# Substitutions in an antibody Fv modelled against a GrlR family protein

The target is a GrlR family regulatory protein from Falsirhodobacter, or possibly one domain of it: MIEGLYHAHFSTDKDQGDGVAYLQDGKLHGGDSAMYYRGTYSVDGDRFEADLEVGCHTENTPITSITGAEVARHKISGTVDGEKVVCKAQTDQSPSVELDLVLTPIA

The starting binder is an antibody Fv: VH: QVQLQESGPGLVAPSQSLSITCTVSGFSLEDNRVNWVRQPPGKGLEWLGMINISGSAYYNSALKSRLSISKDNSKSQVFLKMNSLHTDDTARYYCARMELGYLDYWGQGTTLTVSS VL: DIVLTQSPASLSASVGETVTITCRASGNIDNDLAWYQQKQGKSPQLLVYSASKLADGVPSRFSGSGSGTQYSLKINSLQPEDFGSYYCQHYEEYPITFGGGTKLEIK

Predicted structure:
Amino acid sequence: MIEGLYHAHFSTDKDQGDGVAYLQDGKLHGGDSAMYYRGTYSVDGDRFEADLEVGCHTENTPITSITGAEVARHKISGTVDGEKVVCKAQTDQSPSVELDLVLTPIA
Amino acid sequence: QVQLQESGPGLVAPSQSLSITCTVSGFSLEDNRVNWVRQPPGKGLEWLGMINISGSAYYNSALKSRLSISKDNSKSQVFLKMNSLHTDDTARYYCARMELGYLDYWGQGTTLTVSS
Amino acid sequence: DIVLTQSPASLSASVGETVTITCRASGNIDNDLAWYQQKQGKSPQLLVYSASKLADGVPSRFSGSGSGTQYSLKINSLQPEDFGSYYCQHYEEYPITFGGGTKLEIK
């Protein structure tokens, strides 16, 4: 798996979004227009795993929290397929939340 | 085709420990969550716990001190262990795949009888 | 923990009748509700997810409805194969929980 900058595409059956992530030395940092991502990853053979904090970086409507941004832990598991990583992401907060995630290197 | 199959000891004495294995096929434990549910004779369904894709487990709060769920992704197996068995733990034990929070495929279940 | 209260606990009805089973949640579950059918001696089978979506292969005489804390399963034109037990289950948060069940007997 190449270290560096990745395009992150995440989707459900109803929604999709795009962000960026930088992966180096077992650390992942990234974000999109609303959220930041930070945490750790590991690769063992073709298996990719990550454990991310995902939170809001911008205090605006439509965030409804009285005290500010919400933070969630995402568990990510996937397969390295060539240069891409194809994953699922789940959260300890909600059984109904699962994302398909594809990481593609940015040349 | 998605399948789950439970196997366990059938009959166990009180105060002993339970170990039940769920063997899955047609899907990957690396990408799917598996839940344990039990049903005492003539009674309703009780959720016991879940193991997620990363191998972390969540438990029914009333039973948490006696339960352990683990898995072996390479063998396609999920394990339920329960300590300090009572006769009240007599039930049919199911494993089931979780899809977005609901349980879309269930095993046939295996009966545990706790009796002296 | 969110508690689900099903009613009635048991119900007798004739072939061709329409019946409704209700499930009340102790807190808002935002349509994160499933219904299961369990025929005697068999494993539960998924009927409905997301409060109102039919699982594959489920006859259209079954329908789910509701929102917030109040949900229903309706069975139109009962058939002999519909007898058994019915359970609601929420998945808004962990722990997930089941309702107490409804036993449907065909007269």

The site combines a strand surface, including Arg47, Lys75, Ser77 and Gln90, with a loop running from Asp92 to Glu98. The heavy chain (VH) meets both parts, while the light chain (VL) meets the loop. Numbering is sequential along each chain, and residues without a VH or VL label belong to the target. All structures and binding effects here are model predictions, so experiments might show something different.

## Variant 1: VH Gly101Gln and VL Tyr91Asn

In the starting design, VH Gly101 forms a backbone hydrogen bond with Pro95, and VL Tyr91 lies against Ser96. Changing them to glutamine and asparagine is computed to be strongly unfavorable, and no reliable complex emerges. A side chain in place of glycine may crowd the loop, although the lost aromatic ring could also matter.

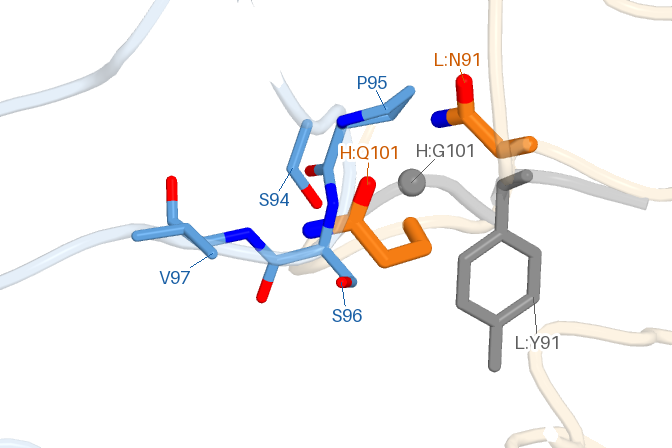
VH Gly101Gln and VL Tyr91Asn overlaid on the earlier pose near Pro95 and Ser96, with old side chains gray, new ones orange and target residues blue. Throughout, dashed lines are the polar contacts of just the one model drawn; some don't hold up in repeat predictions, and the text doesn't count them.

## Variant 2: VH Asn52Ser and VL Glu93Leu

Serine replaces VH Asn52, which grazes Lys75 and Asp92, and leucine replaces VL Glu93, which grazes Pro95. The variant is predicted to bind more weakly. Its placement is uncertain, and such faint original contacts do not explain the loss.

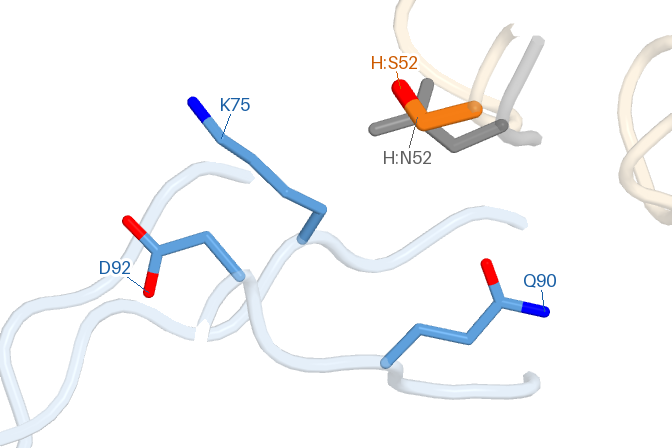
VH Asn52Ser with target Lys75, Gln90 and Asp92.

## Variant 3: VH Ile53Val and VL Tyr94Phe

VH Ile53, nestled against Lys75, Ile76, Ser77 and Gln90, loses a carbon, while VL Tyr94, resting on Pro95, loses its hydroxyl. The modelled interface deteriorates sharply, leaving no dependable pose. Valine may cover the strands too thinly, but its effect cannot be separated from that of the phenylalanine.

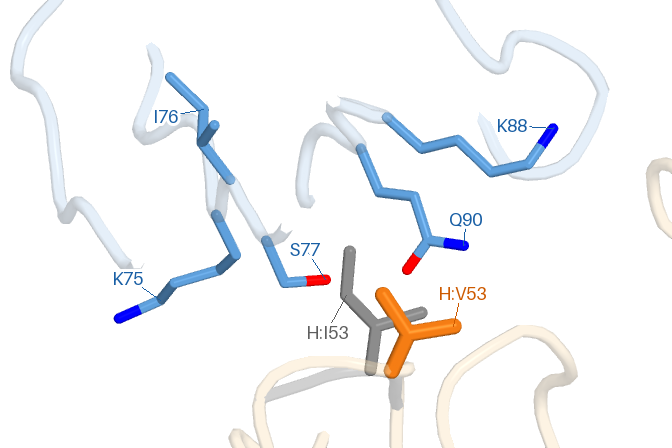
VH Ile53Val with target Lys75, Ile76, Ser77 and Gln90.

## Variant 4: VH Ser56Trp and VL Tyr94Trp

Tryptophan replaces both VH Ser56, at the fringe of Lys75, and VL Tyr94, on Pro95. Predicted binding is much weaker, and the Fv cannot be placed with confidence. Either indole ring may be too bulky for its position.

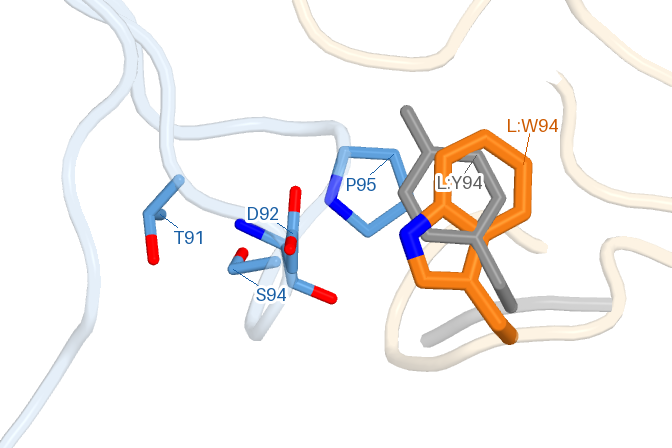
VL Tyr94Trp superimposed on the earlier pose near target Asp92 and Pro95.

## Variant 5: VH Ser54Leu and VH Glu99Ser

VH Ser54, which contacts Lys75, becomes leucine. VH Glu99, which sits close to the like-charged Glu98, becomes serine. The modelled interface improves greatly, and both substitutions are carried forward in the best design so far.

VH Leu54 packs against Glu49 as well as Lys75, while VH Ser99 only brushes Glu98. VH Arg33 gains a salt bridge to Glu98 and a hydrogen bond to Gln90, and the VH Leu100 backbone now bonds to Glu98. Removing a carboxylate plausibly relieves repulsion and lets Glu98 engage these partners, while leucine covers the aliphatic stems of charged side chains. How the gain divides between them is unknown.

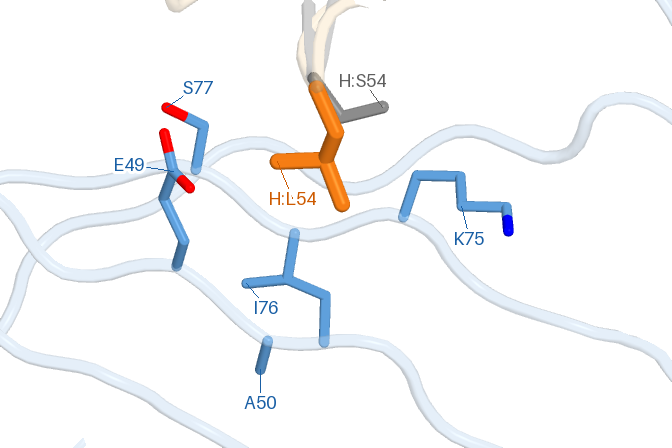
VH Ser54Leu with target Glu49 and Lys75.

## Variant 6: VH Ile53Tyr and VH Leu54Phe

Aromatic rings replace VH Ile53, on Lys75 through Ser77 and Gln90, and VH Leu54, on Glu49 and Lys75. This pair is computed to be highly unfavorable.

VH Tyr53 touches Lys75 and hydrogen-bonds to Gln90, while VH Phe54 moves onto Asp51, Arg73, His74 and Lys75. VH Asp31 and VL Asp30 gain salt bridges to Lys75 and Lys14, respectively, but VH Glu30 loses its hold on Arg47 and Ser77. The adjacent rings appear to shift the Fv out of its previous register.

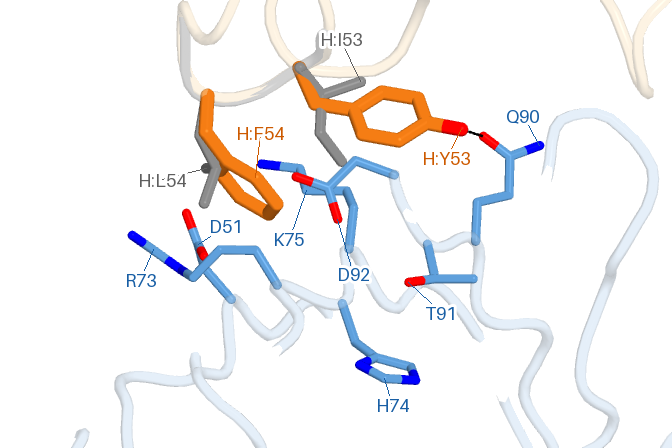
VH Ile53Tyr and VH Leu54Phe near target Asp51, Arg73, His74, Lys75 and Gln90, with the old binder laid onto the new pose.

## Variant 7: VH Leu54Phe and VH Tyr58Phe

Phenylalanine replaces VH Leu54, on Glu49 and Lys75, and VH Tyr58, which packs against and hydrogen-bonds to Asp92. The variant is predicted to bind far more weakly and has no reliable pose. Its shared substitution with variant 6 casts suspicion on a ring at VH 54, though the missing tyrosine hydroxyl may contribute.

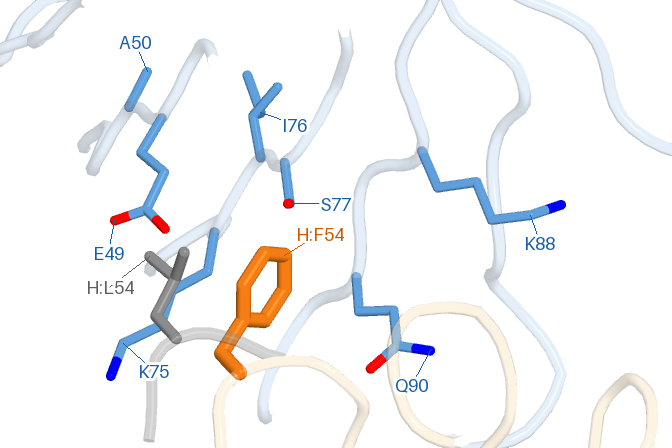
VH Leu54Phe with target Glu49 and Lys75.

## Variant 8: VH Ser99Ile and VH Gly101Val

Isoleucine replaces VH Ser99, at the edge of Glu98, and valine replaces VH Gly101, the backbone partner of Pro95. The modelled interface deteriorates severely, and the binding geometry is unresolved. Beta-branched residues restrict the backbone and may distort CDR-H3 where it meets the target loop.

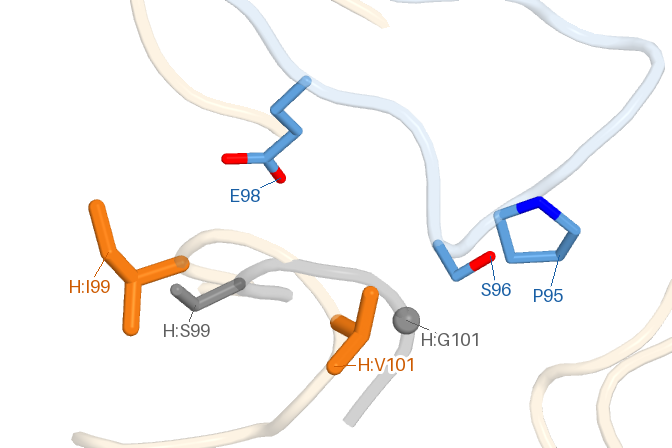
VH Ser99Ile and VH Gly101Val overlaid on the earlier pose near target Pro95, Ser96 and Glu98.

## Variant 9: VL Tyr91Phe and VL Glu93Asp

VL Tyr91, against Ser96, loses its hydroxyl, and VL Glu93, marginally touching Pro95, is shortened. Predicted binding is much weaker, with no trustworthy pose. The original contacts offer no clear reason for so large a response to conservative substitutions.

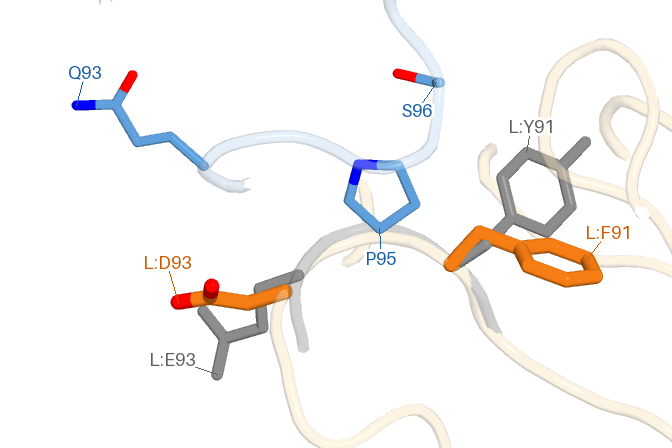
VL Tyr91Phe and VL Glu93Asp superimposed on the earlier pose near target Gln93, Pro95 and Ser96.

## Variant 10: VH Tyr58Trp and VL Tyr91Asp

Tryptophan replaces VH Tyr58, the hydrogen-bond partner of Asp92, and aspartate replaces VL Tyr91 beside Ser96. The combination is computed to be very unfavorable, and the complex is poorly defined. Indole may not reproduce the tyrosine's bonding geometry, and aspartate brings negative charge toward an already acidic loop.

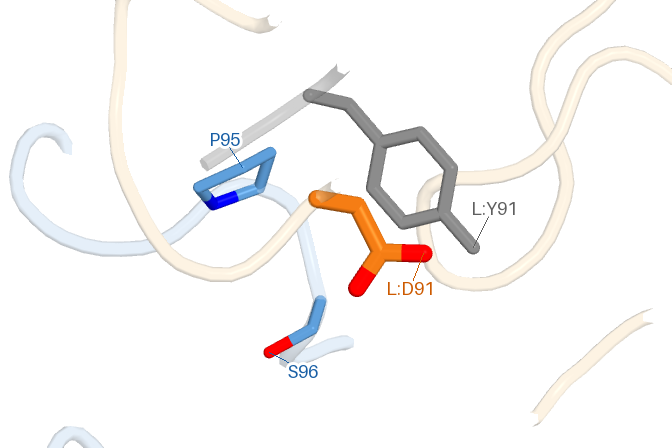
VL Tyr91Asp with target Pro95 and Ser96.

## Variant 11: VH Met98Ala and VL Glu93Ser

VH Met98, lightly touching Pro95 and Glu98, is cut back to alanine, and VL Glu93, near Pro95, to serine. The modelled interface deteriorates markedly, without a credible pose. Direct contacts explain little here, although the methionine might support the shape of CDR-H3.

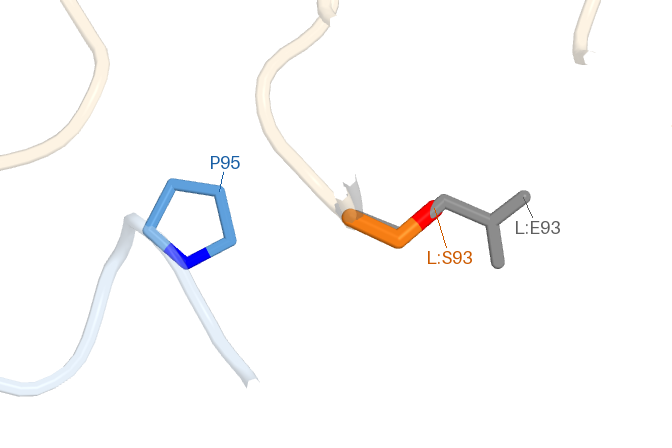
VL Glu93Ser overlaid on the earlier pose beside target Pro95.

## Variant 12: VH Asn52Glu and VH Ile53Tyr

In the best design so far, VH Asn52 packs against and hydrogen-bonds to Asp92, while VH Ile53 covers Lys75 through Ser77 and Gln90. With glutamate and tyrosine in their places, the Fv is predicted to bind more tightly, and both substitutions are retained.

VH Glu52 forms a salt bridge with Lys75 and contacts Gln90. VH Tyr53 lies across Ser77, Lys88, Ala89 and Gln90 and hydrogen-bonds to Glu98. VH Ser56 gains a bond to Lys75, and VL Ile96 reaches Pro95, while the bonds from VH Arg33 to Gln90 and VH Tyr58 to Asp92 disappear. Charge pairing and a ring that links the strands to the loop probably outweigh these losses. The same tyrosine sat differently in variant 6, so its value appears to depend on its neighbors.

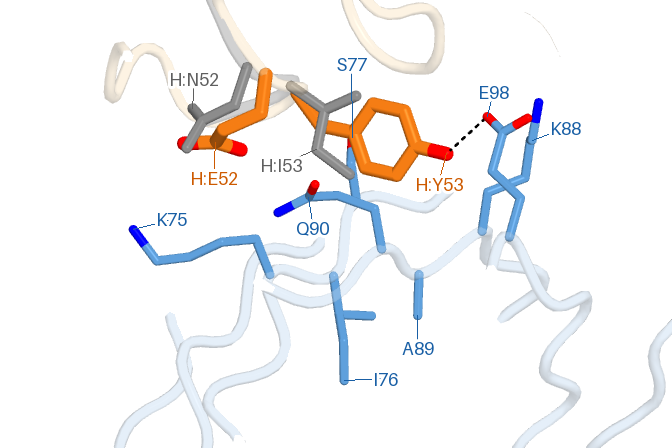
VH Asn52Glu and VH Ile53Tyr with target Lys75, Ser77, Lys88, Gln90 and Glu98.

## Variant 13: VH Asp31Gly and VH Leu100Ile

Glycine replaces VH Asp31, and isoleucine replaces VH Leu100. The old residues pack against Lys88 and Glu98, respectively, and bond to them through the backbone. The change is computed to be strongly unfavorable.

VH Gly31 only skims Ser77 and Lys88, and VH Ile100 rests on Ser96. The salt bridge from VH Glu30 to Arg47 and the bond from VH Gly101 to Pro95 are lost. New salt bridges from VL Asp30 and VL Asp32 to Lys14 apparently cannot offset loosening on both strands and loop.

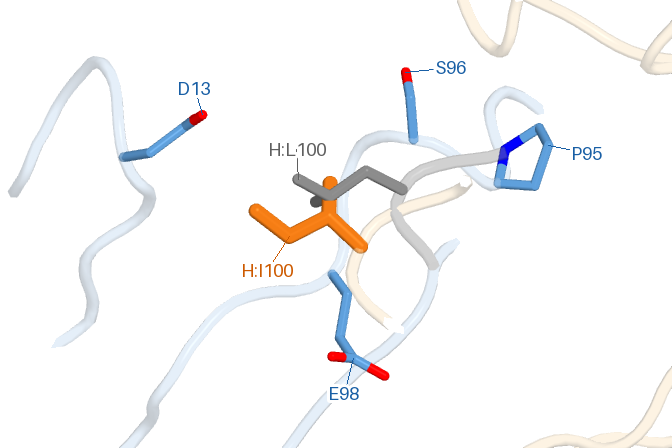
VH Leu100Ile with target Pro95, Ser96 and Glu98.

## Variant 14: VH Glu52Asp and VH Gly101Leu

VH Glu52, paired with Lys75, is shortened, and VH Gly101, bonded to Pro95, becomes leucine. Much weaker binding is predicted, and the pose is indeterminate. Aspartate may fall short of the lysine, while the result also fits variants 1 and 8 in suggesting little room for a side chain at VH 101.

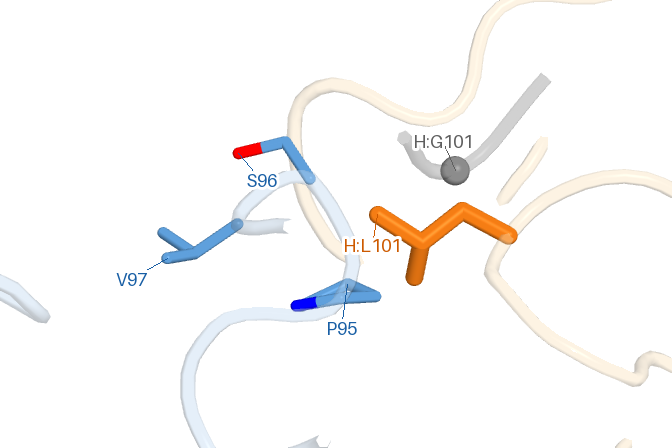
VH Gly101Leu with target Pro95, Ser96 and Val97.

## Variant 15: VH Tyr58Phe and VL Tyr91Gln

Phenylalanine replaces VH Tyr58, which now hydrogen-bonds to Gln90 and lies against Asp92, and glutamine replaces VL Tyr91 on Ser96. The modelled interface deteriorates.

VH Phe58 keeps the Asp92 contact but cannot bond to Gln90. VL Gln91 touches Pro95 and forms a backbone bond with Ser96. VH Asp31 takes over the Arg47 salt bridge from VH Glu30, and VH Tyr53 loses its bond to Glu98. The gains at the loop seem insufficient to repay the lost tyrosine bonds.

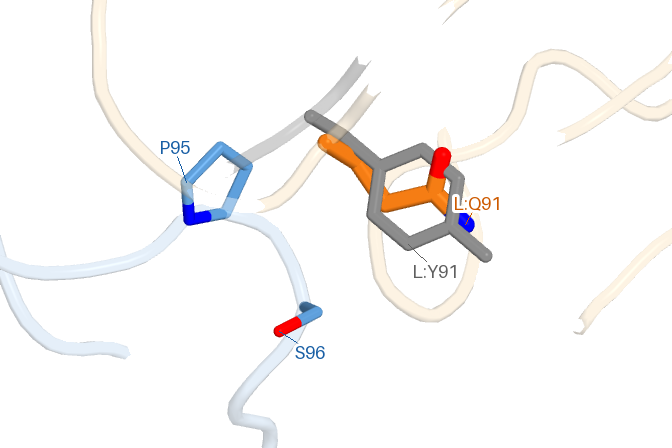
VL Tyr91Gln with target Pro95 and Ser96.

## Variant 16: VH Tyr53Glu and VL Glu93Gln

Glutamate replaces VH Tyr53, which spans the strands and bonds to Glu98, and glutamine replaces VL Glu93, at the margin of Gln93 and Pro95. The variant is predicted to bind far more weakly.

VH Glu53 scarcely reaches Gln90, and VH Glu30 releases Arg47 and Ser77, while VL Gln93 stays peripheral. The likely cause is the loss of the ring's broad packing, perhaps compounded by negative charge near Glu98.

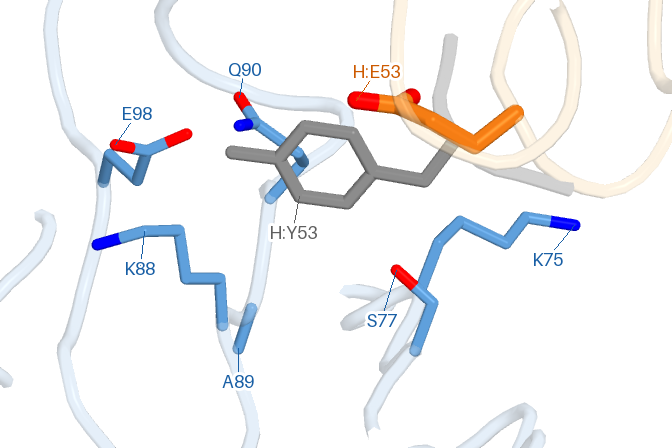
VH Tyr53Glu with target Ser77, Lys88, Ala89, Gln90 and Glu98.

## Variant 17: VH Glu30Asp and VL Glu93Gln

Aspartate replaces VH Glu30, which pairs with Arg47 and bonds to Ser77 through its backbone, and glutamine again replaces the peripheral VL Glu93. Predicted binding is essentially unchanged, and neither substitution is kept.

VH Asp30 preserves these interactions, suggesting that either acid serves, and VL Gln93 merely brushes Pro95. The apparent tolerance of this glutamine points to VH Tyr53Glu as the main liability in variant 16.

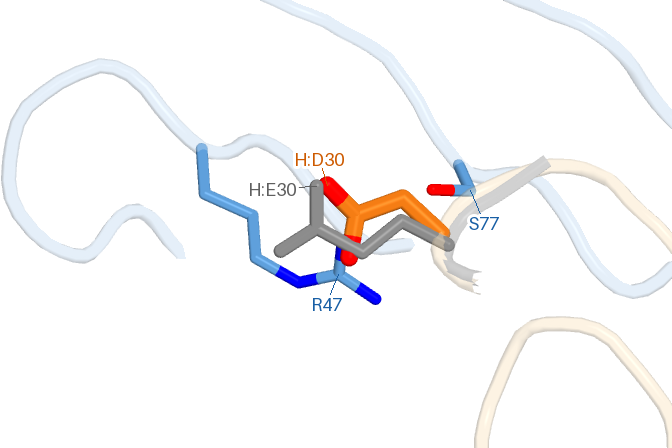
VH Glu30Asp with target Arg47 and Ser77.

## Variant 18: VH Tyr53Leu and VL Tyr91Asn

Leucine replaces VH Tyr53, between the strands and Glu98, and asparagine replaces VL Tyr91 on Ser96. The pair is computed to be unfavorable.

VH Leu53 still packs against Ser77, Lys88 and Gln90 but lacks the Ala89 contact and the bond to Glu98. VL Asn91 only grazes the loop, and the Arg47 salt bridge passes from VH Glu30 to VH Asp31. Leucine seems to preserve more packing than glutamate did, without fully standing in for tyrosine.

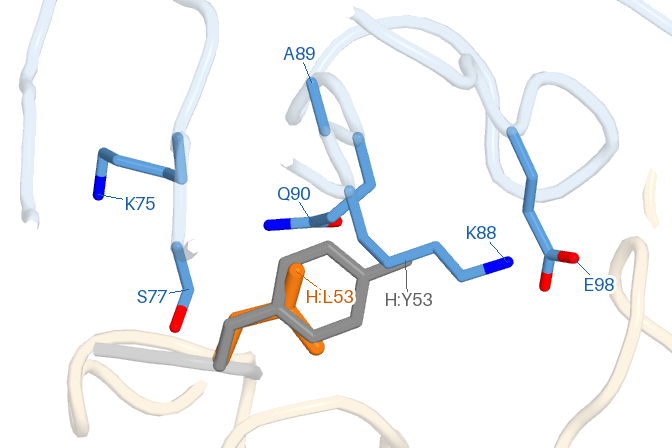
VH Tyr53Leu with target Ser77, Lys88, Ala89, Gln90 and Glu98.

## The final design

Variant 12 is the best design overall, carrying VH Asn52Glu, VH Ile53Tyr, VH Ser54Leu and VH Glu99Ser. Its interface is modelled with confidence, and it is predicted to bind far more tightly than the starting Fv.

Its sequence is: VH: QVQLQESGPGLVAPSQSLSITCTVSGFSLEDNRVNWVRQPPGKGLEWLGMIEYLGSAYYNSALKSRLSISKDNSKSQVFLKMNSLHTDDTARYYCARMSLGYLDYWGQGTTLTVSS VL: DIVLTQSPASLSASVGETVTITCRASGNIDNDLAWYQQKQGKSPQLLVYSASKLADGVPSRFSGSGSGTQYSLKINSLQPEDFGSYYCQHYEEYPITFGGGTKLEIK

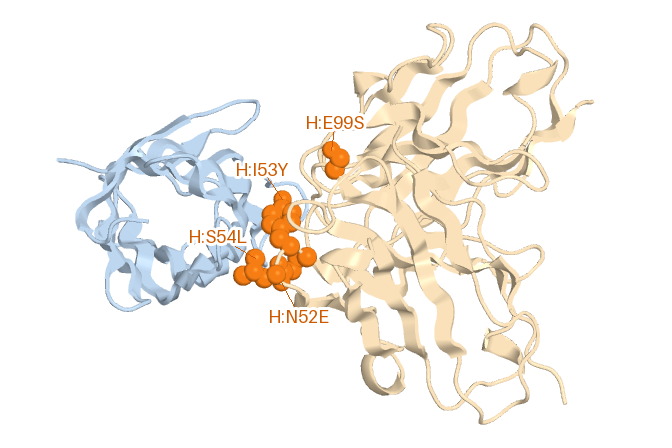
The final complex, with the target pale blue, the binder pale orange and side chains that differ from the start as orange spheres.

## What the target asks of a binder

Because substitutions came in pairs, preferences at single positions remain inferences. On the strands, the predictions favor an acid at VH 30 for Arg47, aspartate at VH 31 against Lys88, and glutamate at VH 52 for Lys75. Beside that glutamate, they favor tyrosine at VH 53 to span the strands and reach Glu98, and leucine at VH 54 over Glu49 and Lys75. Tyrosine at VH 58 supplies packing on Asp92 and a hydroxyl for Gln90.

At the loop, the predictions favor surrounding Glu98 with VH Arg33, VH Leu100 and a small, neutral residue at VH 99. Pro95 and Ser96 are best met by glycine at VH 101 and tyrosines at VL 91 and VL 94. The features to avoid, by these predictions, are negative charge near Glu98, a side chain at VH 101, and bulky rings at VH 54 or VH 56. New salt bridges that come at the expense of the established contacts on the strands and loop are not expected to improve binding.